Designing a nanobody against a STAS/SEC14 domain protein

An aspartate sits in a loop just past the end of a helix, placing a negative charge at one edge of this binding site. The rest is mostly that helix and a nearby strand. The target is a STAS/SEC14 domain-containing protein from Gammaproteobacteria, possibly just one domain of it, and the binder is a 113-residue nanobody.

Target sequence: MSEGHGQCFVSVDDNIVYIKSVGAFNLEGMIKATQDIKSAVLTLDNNSFKLLADYTELEGATPEAFDYLDDFNVWLNKQNLIAKAVVISSAITLTILGQQVPTRKLQNDKNFRTKDEALEWLLQQD

Starting nanobody: DVQLQASGGGSVQAGGSLRLSCVASQNIFEFDAMGWYRQVPGSQRERVALIGSFFTSYAGSVEGRFTISRDNAKNSIYLQMNNLKPEDSAVYYCRAVNGDSYWGQGTQVTVSS

Here is the predicted structure of the unmutated complex.
Amino acid sequence: MSEGHGQCFVSVDDNIVYIKSVGAFNLEGMIKATQDIKSAVLTLDNNSFKLLADYTELEGATPEAFDYLDDFNVWLNKQNLIAKAVVISSAITLTILGQQVPTRKLQNDKNFRTKDEALEWLLQQD
Amino acid sequence: DVQLQASGGGSVQAGGSLRLSCVASQNIFEFDAMGWYRQVPGSQRERVALIGSFFTSYAGSVEGRFTISRDNAKNSIYLQMNNLKPEDSAVYYCRAVNGDSYWGQGTQVTVSS
Repeated sequence: MSEGHGQCFVSVDDNIVYIKSVGAFNLEGMIKATQDIKSAVLTLDNNSFKLLADYTELEGATPEAFDYLDDFNVWLNKQNLIAKAVVISSAITLTILGQQVPTRKLQNDKNFRTKDEALEWLLQQD
Repeated sequence: DVQLQASGGGSVQAGGSLRLSCVASQNIFEFDAMGWYRQVPGSQRERVALIGSFFTSYAGSVEGRFTISRDNAKNSIYLQMNNLKPEDSAVYYCRAVNGDSYWGQGTQVTVSS
């Protein structure tokens, strides 16, 4: 039995997929998180969509989990994702994400310190 | 060919409860997601609840009142609807997604004041 670490809360409202990541992720936890994100995106029927990622409680991930997320982003970058707002207050976490998940560079994303600012920016993207 | 059969609709007074069922013709663990949608005449279908492998998601108007659940052994999903309001009256449809999208026949829910 493998135990997943890290929690990912996923919801969908209109054409926005909301994600909140909590804690430190291992590979199994990242597999579960990306499965849920994929499921949410698939319910949008290839329509364009936006993503709000709340990383304010993200504590990190194992190297294997980061590799899995990087592979998942290859799939995600082929979907009709038009904008991604990231809520993050840790400069260390942001630096690690940029180093370990280089596929993020292909996304139209922007970092914010608050969810309200992130949502305001997302609503202006088309 | 995937078939989805929705049932459990009916008429209730405001504050009442109903439980909808949707039975699939194949193993539901093969779908990426399933869900419930509703439609009033003249409007677009709106998403009510989704269930994926490890998440559930609800429209804001039903959060706290409705609960989606899954029983893989019975190839079914359910929608428990509590504290029903007249604005919940609609035809409810179940949906399954695996790259393609499949829709069940609707079941009518009518909530009177």

Every structure and outcome here comes from a model, and none has been tested in the lab. Residues are numbered sequentially along each chain, without an antibody numbering scheme.

The aspartate is target D45. The helix presents K32, Q35, D36, S39, A40, L42 and T43, and the strand runs from V10 to D13. The nanobody meets them with its three binding loops, CDR1 to CDR3, and with framework R47. Each variant edits the best nanobody so far, called the parent sequence, and is compared with it.

The first variant makes F55M and S57T in CDR2. F55 rests on target V10, D36 and A40, while S57 touches target S11 and hydrogen bonds to the V12 backbone. Binding is predicted to weaken sharply, with no reliable pose, so the start remains the parent sequence. A flexible methionine may be a poor substitute for a ring, though threonine could also crowd the strand.

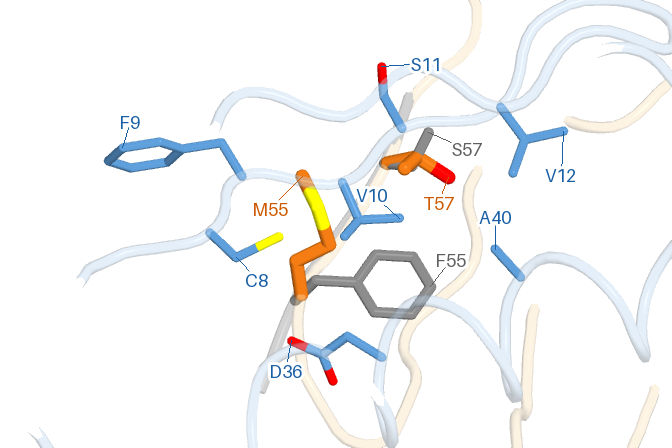
F55M and S57T near target V10, S11, V12 and D36, with old side chains gray, new ones orange and target residues blue. Throughout, dashed lines are the polar contacts of just the one model drawn; the text goes by what most predictions agree on, which may be fewer bonds.

D32N changes a CDR1 residue that touches target L42 and bonds through its backbone to S39. This edit is predicted to strengthen binding and is kept. Asparagine holds both contacts and also packs against S39, perhaps because its amide fits that spot better.

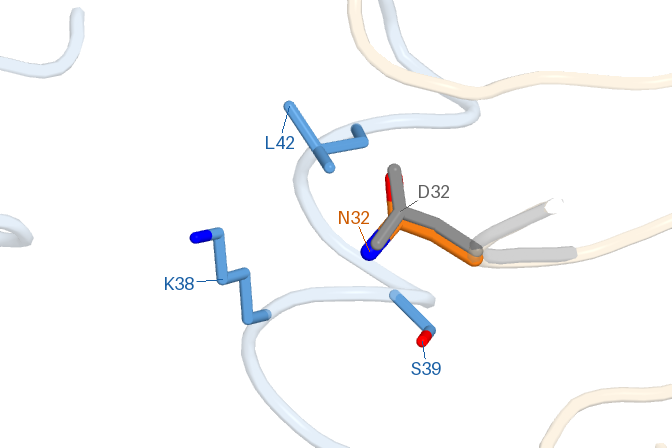
D32N beside target K38, S39 and L42.

Next come F55W, at the ring between strand and helix, and N98T, at a CDR3 position with no lasting contact. The pair is predicted to strengthen binding and joins the parent sequence. W55 adds packing on target V12 and S39, and hydrogen bonds to S39 and the D36 backbone. Binder V97 gains target T43, while binder N32 loses its bond to S39. T98 makes no steady contact, so the broader ring with its NH donor is the likelier cause, though it is not tested alone.

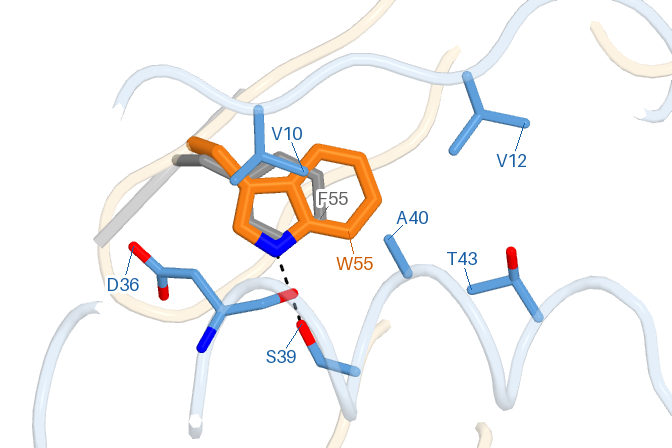
F55W among target V10, V12, D36, S39 and A40.

G52S alters a CDR2 glycine with no steady contact. It comes with R95T in CDR3, where arginine packs on target T43, bonds to its backbone and forms a salt bridge with D45. Predicted binding weakens greatly, and the model cannot place the nanobody with confidence. Threonine has neither arginine's reach nor its charge, which may explain the loss.

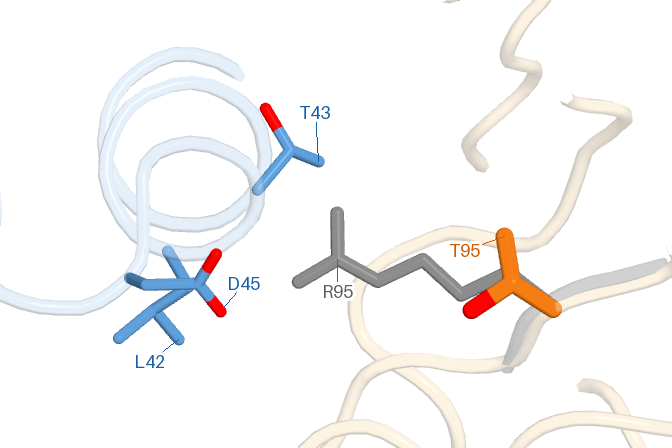
R95T near target L42, T43 and D45.

S53D, F54Y, S57Y and R95G arrive together. Besides the strand contact and the salt bridge, they affect S53, which grazes target D36, and F54, which lies on target K32 and D36. The set is predicted to weaken binding severely and yields no dependable pose. Losing arginine, crowding the strand and putting an acid near D36 are all plausible causes.

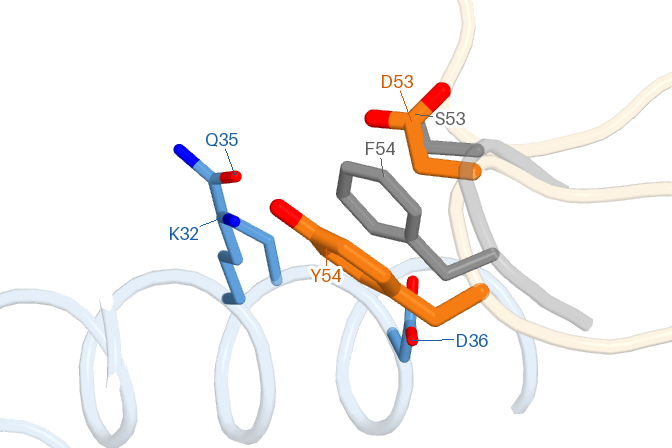
F54Y and S53D near target K32, Q35 and D36.

Another variant combines A33V, G52A, W55F and V97I. A33 brushes target S39 and T43, G52 has no steady partner, W55 spans strand and helix, and V97 sits on target L42 and T43. These edits are predicted to weaken binding and are dropped. The pose shifts: V33 and I97 pack on the helix and binder N32 and Y37 gain hydrogen bonds, but F55 touches only the strand and F54 leaves target K32 and D36. The new contacts apparently do not repay CDR2's lost grip on the helix.

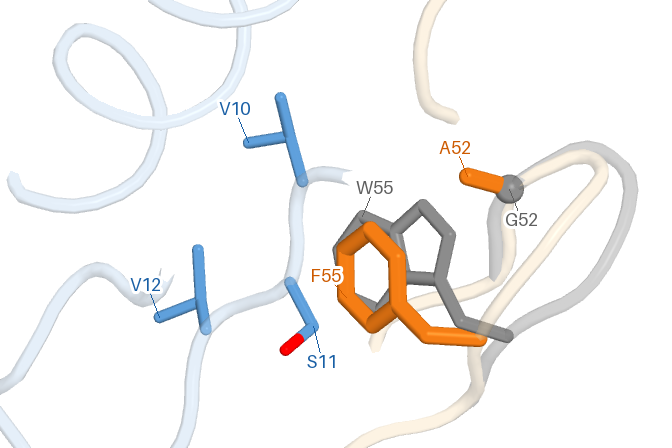
W55F and G52A with target V10, S11 and V12.

F54Q, S57G, R95G and S101T change the ring on target K32 and D36, the strand-bonding serine, the arginine and a CDR3 serine that skims target D45. The model predicts much weaker binding and settles on no clear arrangement. Several contacting side chains go at once, so none can be singled out.

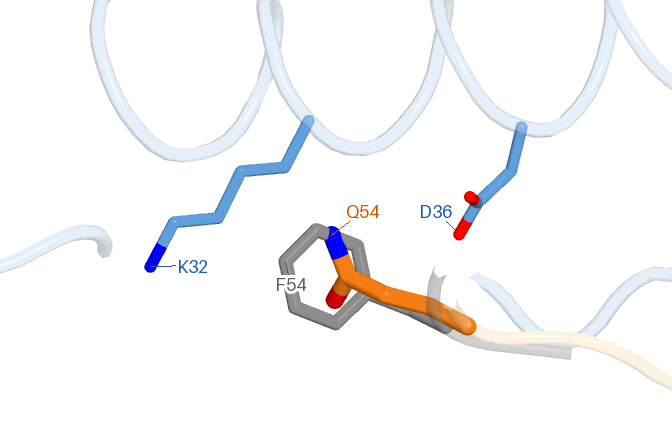
F54Q beside target K32 and D36.

R95L and V97A edit the two CDR3 residues that cover target L42, T43 and D45. Binding is again predicted to weaken steeply, without a trustworthy pose. Leucine cannot pair with an aspartate, and alanine probably covers less of L42.

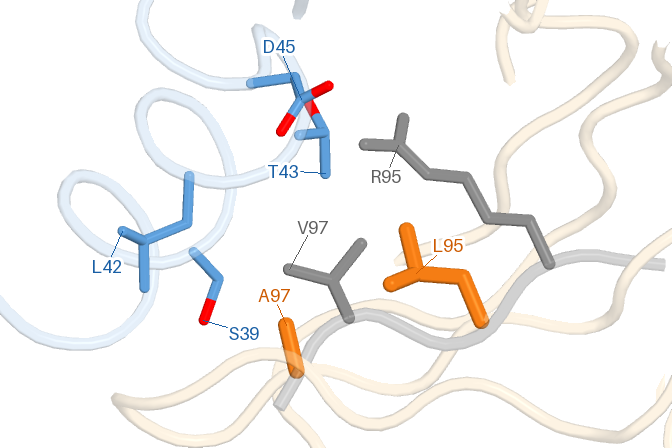
R95L and V97A near target L42, T43 and D45.

The next variant carries N32Q, G52D, F54I and V97L. Binder N32 and V97 both touch target L42, F54 lies along the helix, and G52 makes no steady contact. A large predicted weakening follows, and the nanobody's placement is uncertain. R95 and W55 are intact, so keeping those two is evidently not enough.

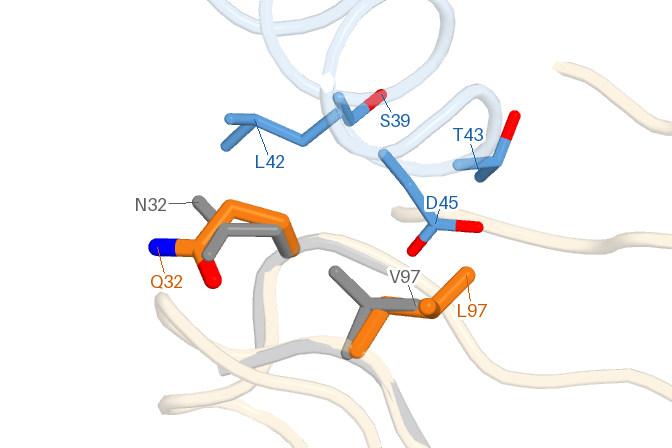
N32Q and V97L near target S39, L42 and T43.

L50W, T56R, S57D and R95N involve a CDR2 leucine resting on target V12 and T43, a threonine just reaching target V10, the strand-bonding serine and the arginine. This is predicted to weaken binding heavily, and no convincing complex emerges. Beyond the lost positive charge, tryptophan may be too bulky for the leucine's space.

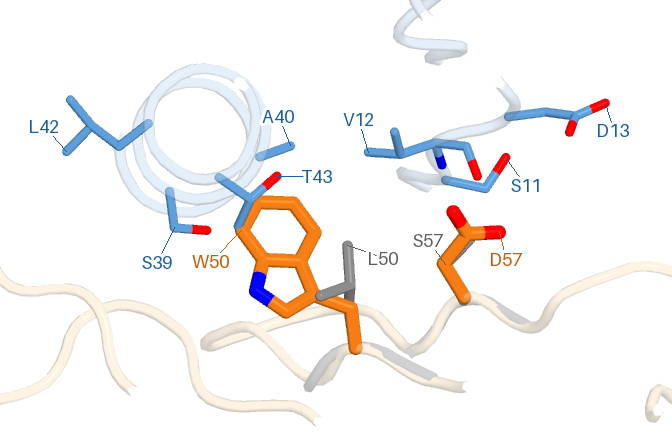
L50W and S57D near target S11, V12, D13 and T43.

S53A, F54Y and W55R change three neighbors that face target D36, and D100N changes a CDR3 residue without a steady partner. Predicted binding is far weaker, with the pose unresolved. Replacing tryptophan is a natural suspect, although it has three companions here.

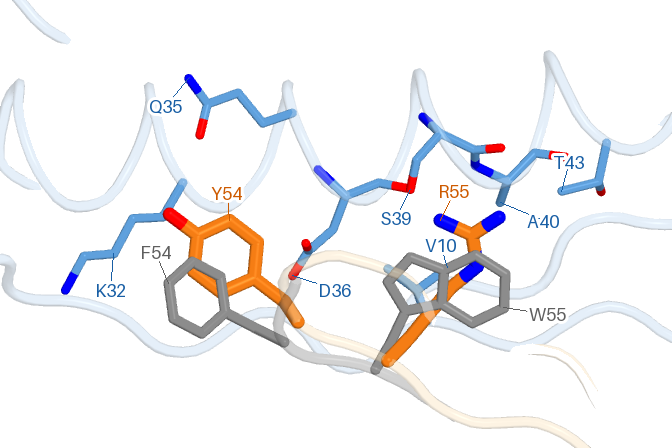
W55R and F54Y near target V10, K32, D36 and S39.

F29S, N32E, S53A and G99T come next. F29 and G99 have no steady contacts, N32 packs on target S39 and L42, and S53 lightly touches target D36. The combination is predicted to strengthen binding and becomes the parent sequence. E32 keeps the packing and adds a hydrogen bond to target Q35, while binder S101 now bonds to target D45. The other edits gain no contacts. Glutamate's longer reach may help, but its share is not isolated. Since asparagine beat aspartate earlier, charge alone seems an unlikely explanation.

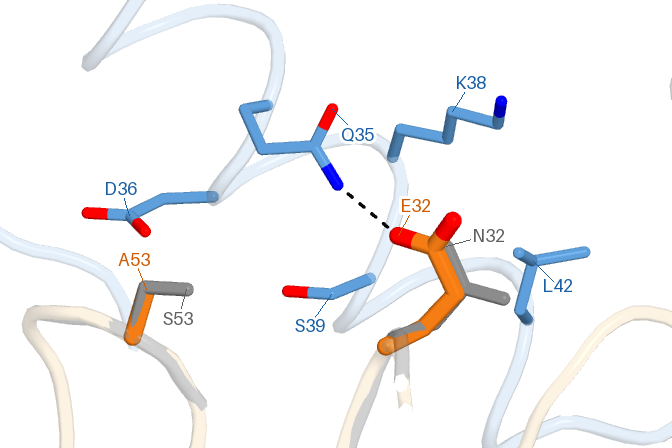
N32E and S53A near target Q35, D36, S39 and L42.

W55R is then tried alone, replacing the ring that packs on target V10, V12, D36 and A40. It is predicted to weaken binding drastically and leaves no credible pose. Despite the nearby acidic D36, this largely nonpolar patch seems to want a broad ring more than a positive charge.

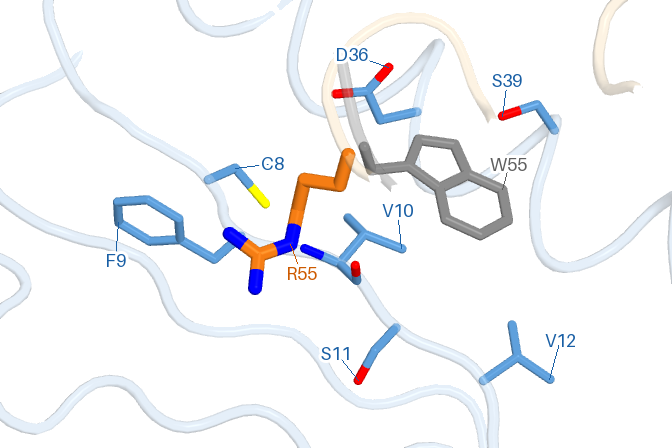
W55R near target V10, V12, D36 and S39.

R95A and S101W change both binder residues that bond to target D45. The prediction is for greatly weakened binding, with no firm placement. The aspartate presumably loses both partners, and tryptophan may add a clash.

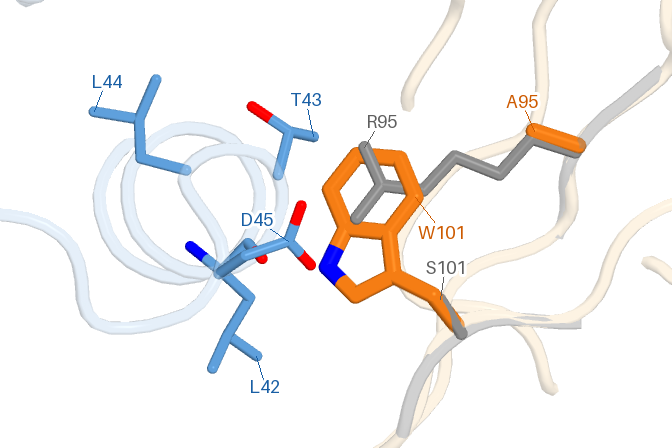
S101W and R95A near target T43, L44 and D45.

A33K, F54Y, V97N and S101G alter three residues facing the target helix and the serine bonded to D45. Binding is predicted to weaken by a wide margin, and the pose is unreliable. Lysine may not fit the alanine's space, and asparagine is likely a poor match for target L42.

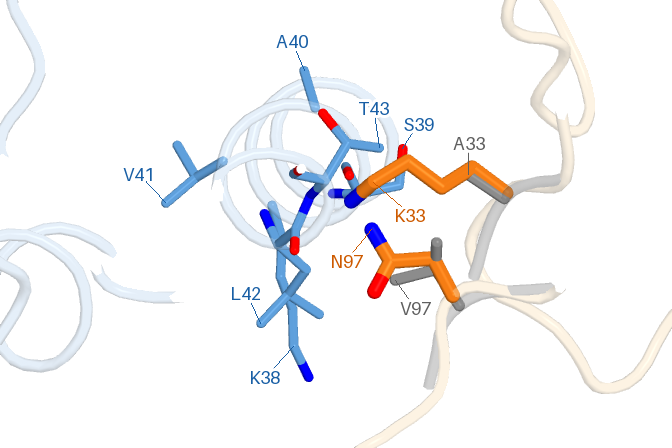
A33K and V97N near target S39, L42 and T43.

R95S by itself swaps the arginine that holds target T43 and D45. This one edit is predicted to weaken binding sharply, and the model loses confidence in the pose. Serine is short and neutral, so the missing reach and charge probably matter, as they may in every earlier variant that replaces R95.

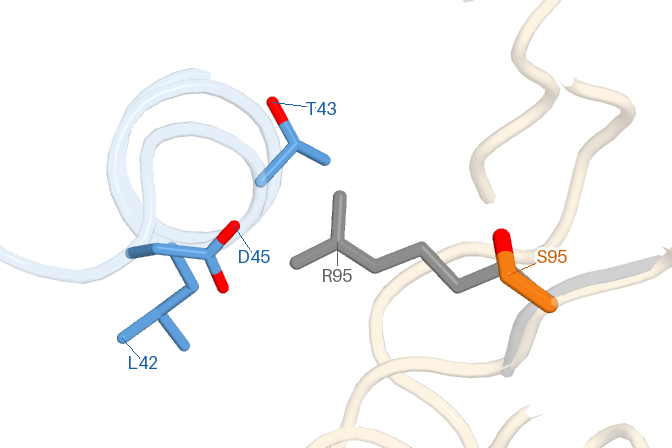
R95S near target L42, T43 and D45.

W55F, S57L, R95K and V97L change residues touching the target's strand, helix and D45 loop. Together they are predicted to weaken binding greatly, again without a settled complex. Lysine keeps the charge but lacks arginine's forked hydrogen-bonding group. With three other edits present, whether it could serve stays open.

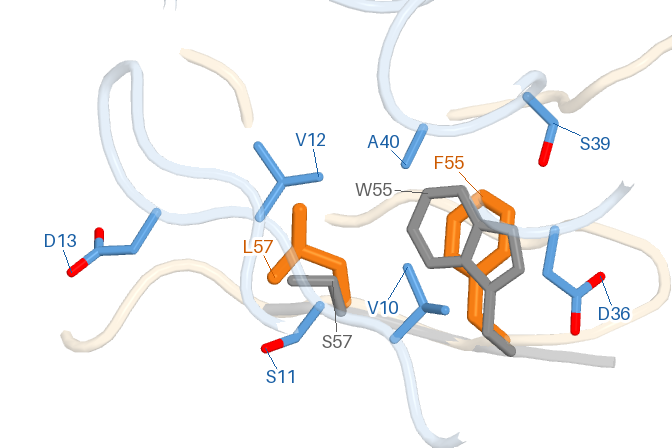
W55F and S57L near target V10, S11, V12 and D36.

The best design overall carries F29S, D32E, S53A, F55W, N98T and G99T. It is predicted to bind much more strongly than the start, though confidence in its modelled interface is only moderate.

Final nanobody: DVQLQASGGGSVQAGGSLRLSCVASQNISEFEAMGWYRQVPGSQRERVALIGAFWTSYAGSVEGRFTISRDNAKNSIYLQMNNLKPEDSAVYYCRAVTTDSYWGQGTQVTVSS

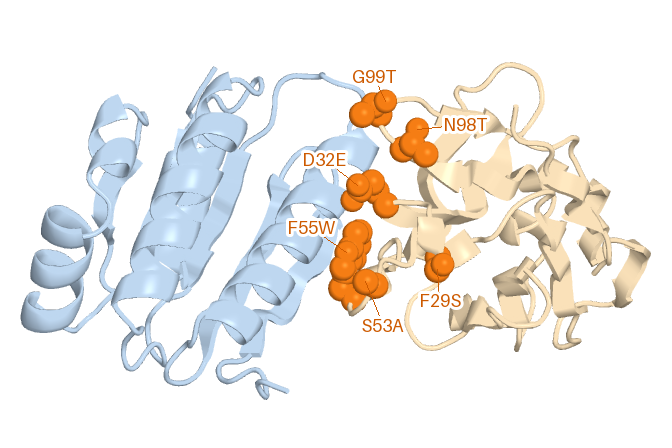
The final complex, with the target pale blue, the binder pale orange and side chains that differ from the start as orange spheres.

The predictions favor two anchors on the binder: tryptophan at 55, bridging target V10 and V12 to the helix, and arginine at 95, holding target T43 and D45. Each has a single-edit replacement that causes a large predicted loss. Position 32 does well with a polar side chain against target S39 and L42, and in the best design glutamate there also reaches Q35.

With less direct evidence, the predictions favor keeping binder F54 on target K32 and D36, modest hydrophobic residues at 50 and 97, serines at 57 and 101 for hydrogen bonds to target V12 and D45, and R47 against the target D14 backbone. They argue against arginine at 55, short or neutral residues at 95, and changing several established contacts at once.